The target is a histidine kinase from Bacillota, possibly just one domain of it.

Target sequence: MISKAAFCKPSGLESWRNFLNGLQEESTHGIFLMVAENTFFDYTILQPLFKEYKTLIFGGIFPGVIFEDDYYIEGVIGCSIGQPIHLEAIQSLEQFVPSNDTQGSMLILVDGRTYHIANFLYKIFETSGNGRGFIGGGAGSLHNQQQPVLFSQEGWLEQGAIIVRTTSFIGVGVGHGWQPMFGPLVVNSSEGNEIKEINWQKAFPYYQQLLWEKEKVRVEQANFFAVAKNYPFGMVKMDGSIIVRDPIRVEENGSIILVGEMPQNSIIMLLHGDKKHLISAAGEAVEQALTRYFELTNNKGKYVLMVDCISRALFLGEDFQKELRLIRQRIPKGIPLIGFLSFGEIGSNGDKYLEFYNKTTVVGVL

Starting minibinder: KPLEEMTLEELQEKLEELLEEFMRSIAEGKAKLREIERRGGAGMLEELRRAERENYAEQEAIHNKIVAVVKEIEKLLR

Every structure and change in binding described here is a computed prediction, not a measurement.

## Positions 74 and 77

Q: What do phenylalanine in place of Glu74 and isoleucine in place of Leu77 do on the binder's second helix?

A: Predicted affinity falls sharply. In the starting design, Glu74 hydrogen-bonds to the target's Trp200 and Leu77 rests against the same residue. This candidate cannot be placed reliably on the target, so its contacts are unknown and neither substitution can be blamed alone. The start remains the working design.

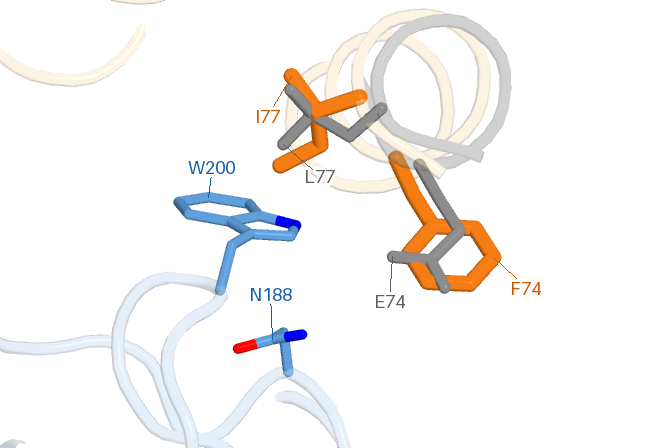
Phenylalanine in place of Glu74 and isoleucine in place of Leu77, with old side chains gray, new ones orange, and target Asn188 and Trp200 blue. Dashes in these pictures mark polar contacts in a single prediction; the text counts only contacts that most of the models share.

## Position 45

Q: How does lysine in place of Leu45, on the binder's second helix, fare?

A: Predicted affinity rises, and Lys45 joins the working design. The leucine only grazes the target's Gly131 and Arg292, and the lysine has no lasting partner, so contacts do not explain the gain. A charged side chain may simply suit a largely exposed position.

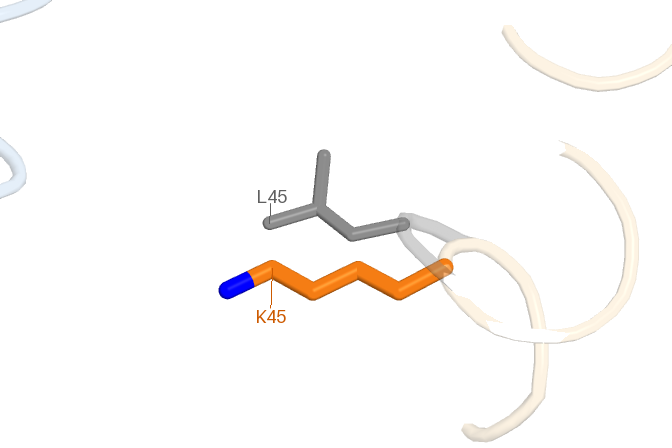
Lysine in place of Leu45, with the old binder overlaid on the new pose and no target residue near enough to draw.

## Position 26

Q: What happens with glutamate in place of Ile26 on the binder's first helix?

A: There is a large fall in predicted affinity, and Ile26 stays. The isoleucine lies against the target's Gly240, whereas the glutamate candidate has no dependable bound arrangement. Glycine allows a close approach, which probably leaves a charged group too little access to water.

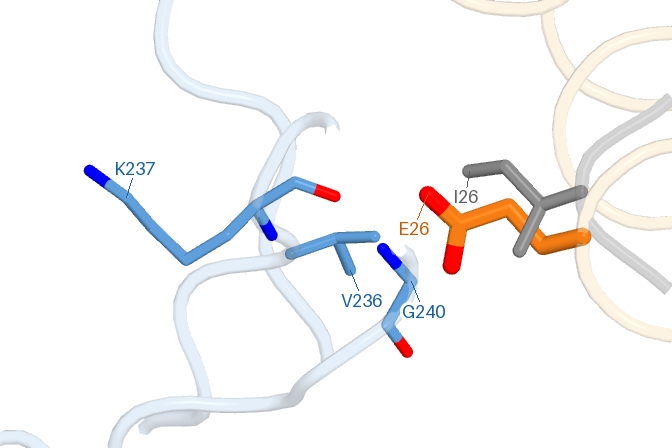
Glutamate in place of Ile26, with target Val236, Lys237 and Gly240.

## Position 78

Q: What about glutamine in place of Arg78, at the binder's tail?

A: Predicted affinity falls, so arginine is retained. Arg78 forms a salt bridge with the target's Glu197, while neutral glutamine finds no consistent contact. The binder's Lys30 also loses its packing and hydrogen bond to target Gly240, so the salt bridge may be only part of the explanation.

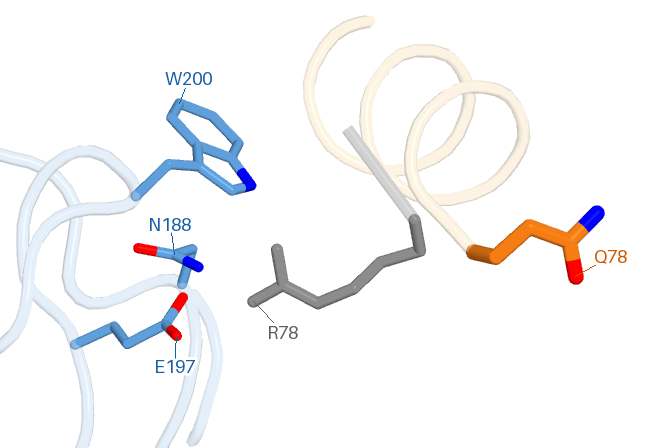
Glutamine in place of Arg78, with target Asn188, Glu197 and Trp200.

## Position 23

Q: What is the effect of valine in place of Met23 on the binder's first helix?

A: The substitution lowers predicted affinity and is dropped. Methionine reaches the target's Pro184 and Val236, but valine reaches only Pro184. Elsewhere, binder His63 loses its hydrogen bond to target Asn265, although binder Glu60 picks up target Met238. The short, branched valine may change how the helices sit.

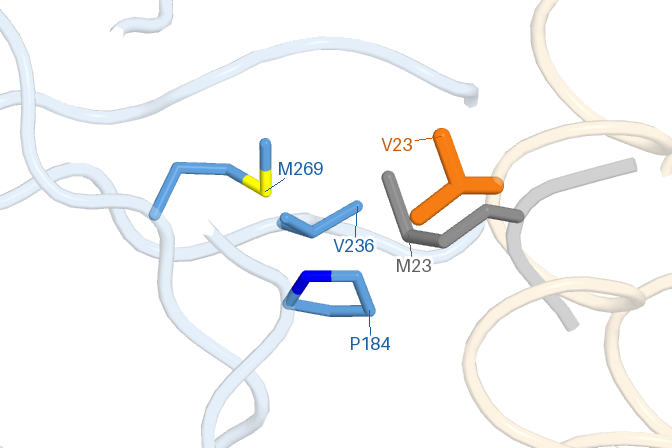
Valine in place of Met23, with target Pro184, Val236 and Met269.

## Positions 23 and 63

Q: How does the binder respond to alanine in place of Met23 and lysine in place of His63, one on each helix?

A: Predicted affinity falls steeply, and neither is kept. Met23 meets the target's Pro184 and Val236, while His63 sits against target Met238 and Ile267 and hydrogen-bonds to the Asn265 backbone. No trustworthy complex emerges for the candidate. Shrinking one side chain and putting a charge beside nonpolar residues could both be costly.

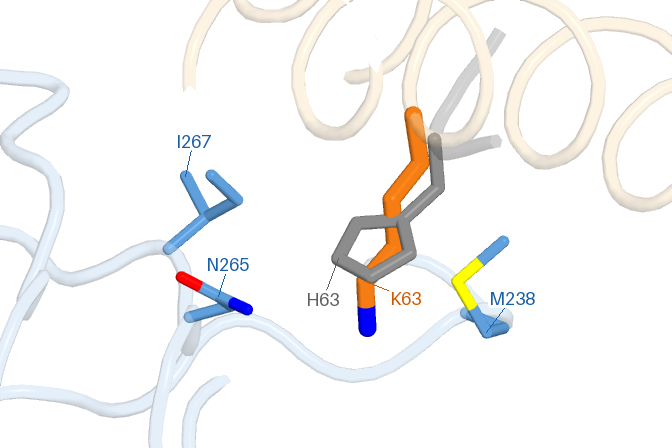
Lysine in place of His63, with target Met238, Asn265 and Ile267.

## Position 56

Q: What comes of methionine in place of Tyr56 on the binder's second helix?

A: Predicted affinity holds about level, and the working design keeps tyrosine. Its ring leans on the target's Met238, which methionine merely brushes, and binder Ile26 also slips away from target Gly240. Neither contact appears essential in this candidate.

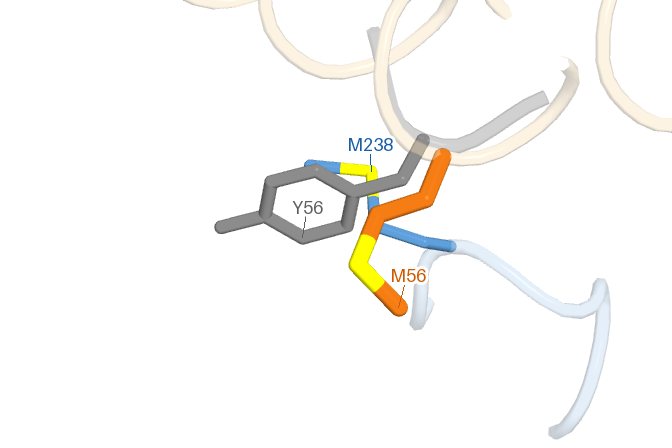
Methionine in place of Tyr56, with target Met238.

## Positions 32 and 63

Q: What follows from arginine in place of Lys32 on the binder's first helix and tyrosine in place of His63 on its second?

A: Predicted affinity rises, and both substitutions are carried forward. Neither residue at position 32 holds a contact with the target. Like histidine, Tyr63 packs against target Met238 and Ile267 and hydrogen-bonds to the Asn265 backbone. Its larger ring may cover that nonpolar patch better, but the contact partners are unchanged and the gain belongs to the pair.

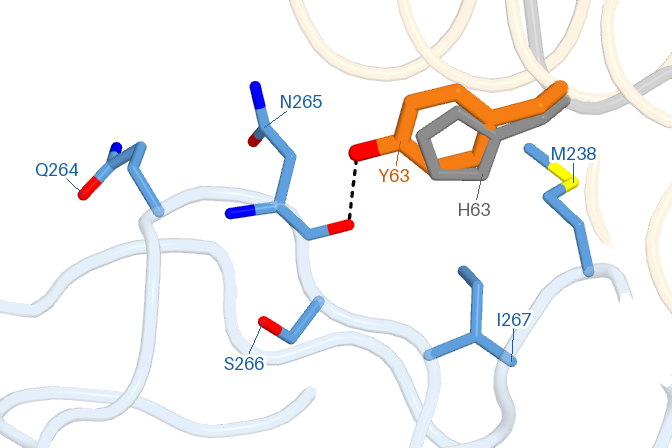
Tyrosine in place of His63, with target Met238, Gln264, Asn265, Ser266 and Ile267.

## Position 74

Q: How does aspartate in place of Glu74, late in the binder's second helix, compare?

A: Predicted affinity is essentially unchanged, so Glu74 stays. The shorter acid still hydrogen-bonds to the target's Trp200. Binder Ile26 loses contact with target Gly240, and binder Arg78 loses its salt bridge to target Glu197, which suggests the bridge is dispensable here.

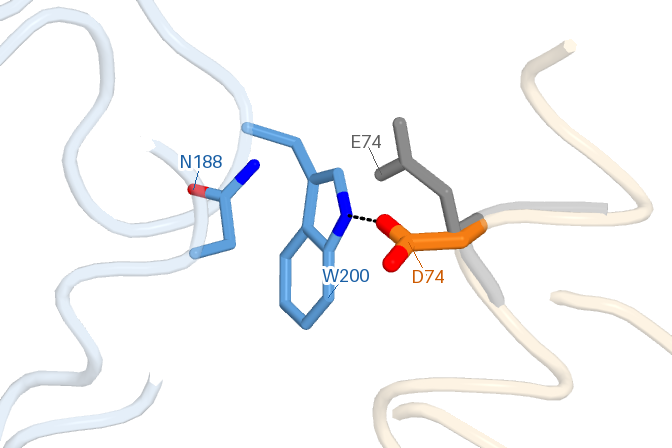
Aspartate in place of Glu74, with target Asn188 and Trp200.

## Positions 56 and 70

Q: What if the binder's second helix carries tryptophan in place of Tyr56 and tyrosine in place of Val70?

A: The pair brings a large fall in predicted affinity and is set aside. Trp56 keeps the contact with target Met238. Where Val70 touches only the target's Trp200, Tyr70 also reaches Val186 and Asn265, but binder Leu15 loses Val186 and binder Arg78 loses its salt bridge. The bulky ring at 70 may crowd its neighbours, though Trp56 could contribute too.

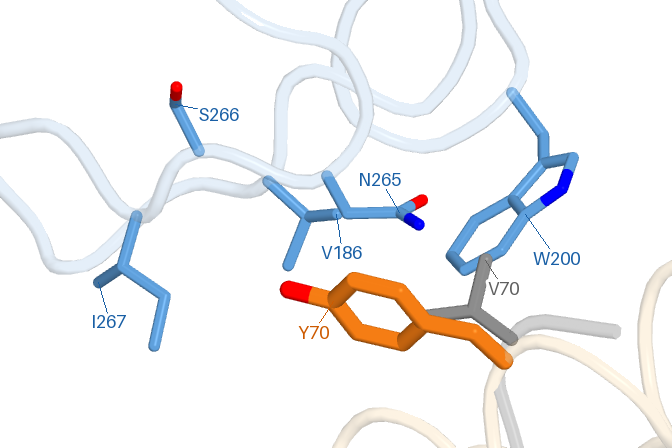
Tyrosine in place of Val70, with target Val186, Trp200, Asn265, Ser266 and Ile267.

## Positions 70 and 77

Q: How do leucine in place of Val70 and methionine in place of Leu77 fare on that same helix?

A: Predicted affinity falls, leaving the working design as it is. Both positions still touch the target's Trp200, and Leu70 adds target Val186 and Asn265. Again binder Leu15 parts from Val186 and Arg78 loses its salt bridge, and binder Glu74 no longer hydrogen-bonds to Trp200. The repeated pattern suggests crowding at 70, although neither candidate isolates it.

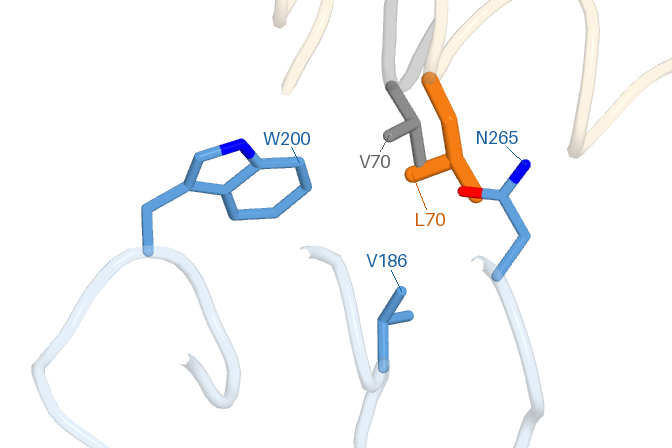
Leucine in place of Val70, with target Val186, Trp200 and Asn265.

## Position 59

Q: What does histidine in place of Gln59 do, midway along the binder's second helix?

A: Predicted affinity rises, making this candidate the working design. Glutamine only packs against the target's Met238, while histidine also hydrogen-bonds to its backbone. A fairly rigid ring with polar nitrogens plausibly suits both jobs. Other gains may help: binder Tyr56 now touches target Asp239, and binder Glu74 hydrogen-bonds to target Asn188 and packs against Trp200.

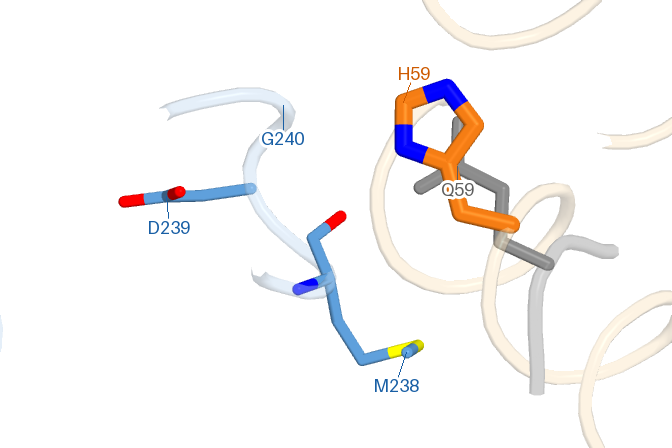
Histidine in place of Gln59, with target Met238, Asp239 and Gly240.

## Position 56 again

Q: What happens with phenylalanine in place of Tyr56 in the binder?

A: Little changes in predicted affinity, and tyrosine remains. Phenylalanine keeps the contacts with target Met238 and Asp239 and adds target Tyr353. The tyrosine hydroxyl therefore seems unnecessary, and the extra contact brings no clear benefit.

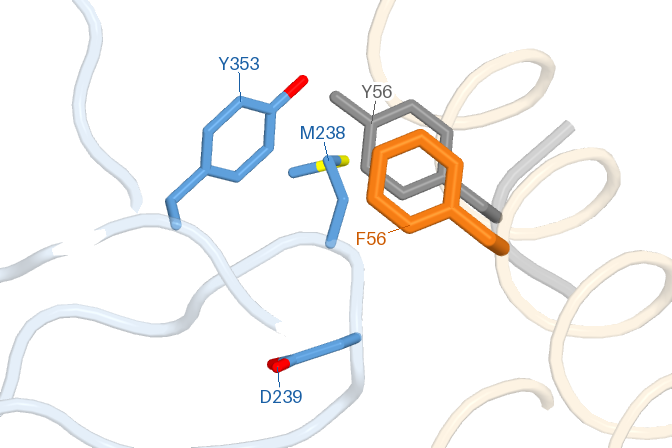
Phenylalanine in place of Tyr56, with target Met238, Asp239 and Tyr353.

## Position 70

Q: How does the binder do with threonine in place of Val70?

A: Predicted affinity stays about the same, and valine is kept. Similar in size, threonine preserves the packing against target Trp200 and adds a hydrogen bond to target Asn265. Binder Glu74 meanwhile loses its bond to target Asn188 and its packing against Trp200, so gains and losses may cancel.

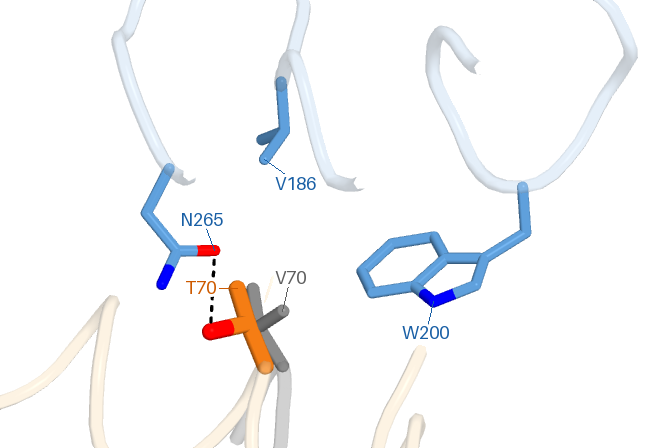
Threonine in place of Val70, with target Val186, Trp200 and Asn265.

## What the target wants

The best design has arginine in place of Lys32, lysine in place of Leu45, histidine in place of Gln59 and tyrosine in place of His63. Its predicted affinity is far above the start's, and its interface is modelled with confidence.

Final sequence: KPLEEMTLEELQEKLEELLEEFMRSIAEGKARLREIERRGGAGMKEELRRAERENYAEHEAIYNKIVAVVKEIEKLLR

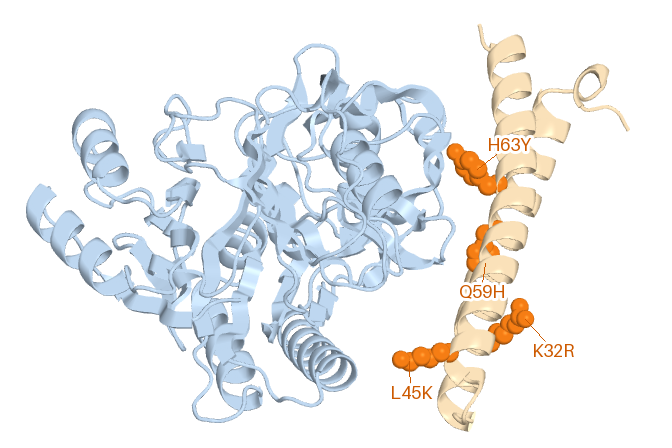
The whole final complex, with the target pale blue, the binder pale orange and side chains that differ from the start as orange spheres.

On the binder's first helix, the predictions favor a nonpolar face. Leu15, Leu19, Phe22, Met23 and Ile26 cover a surface that includes the target's Pro184, Val186, Val236 and Ile267, while binder Lys30 hydrogen-bonds to the backbone of target Gly240. Of these positions, only 23 and 26 are varied here, and they argue against shortening the methionine or replacing the isoleucine with an acid.

On the second helix, the favored residues at 59 and 63 are rings that pack against target Met238 and hydrogen-bond to the target's backbone, though Tyr63 is only assessed alongside Arg32. Position 56 accepts tyrosine, phenylalanine or methionine, and lysine is preferred to leucine at the peripheral position 45.

Around the target's Trp200, the predictions favor a small branched side chain at binder position 70, an acid at 74, and the existing nonpolar Ile73 and Leu77, with arginine ahead of glutamine at 78. Extra bulk at 70 is best avoided: both candidates that have it touch more target residues there, yet their predicted affinity falls.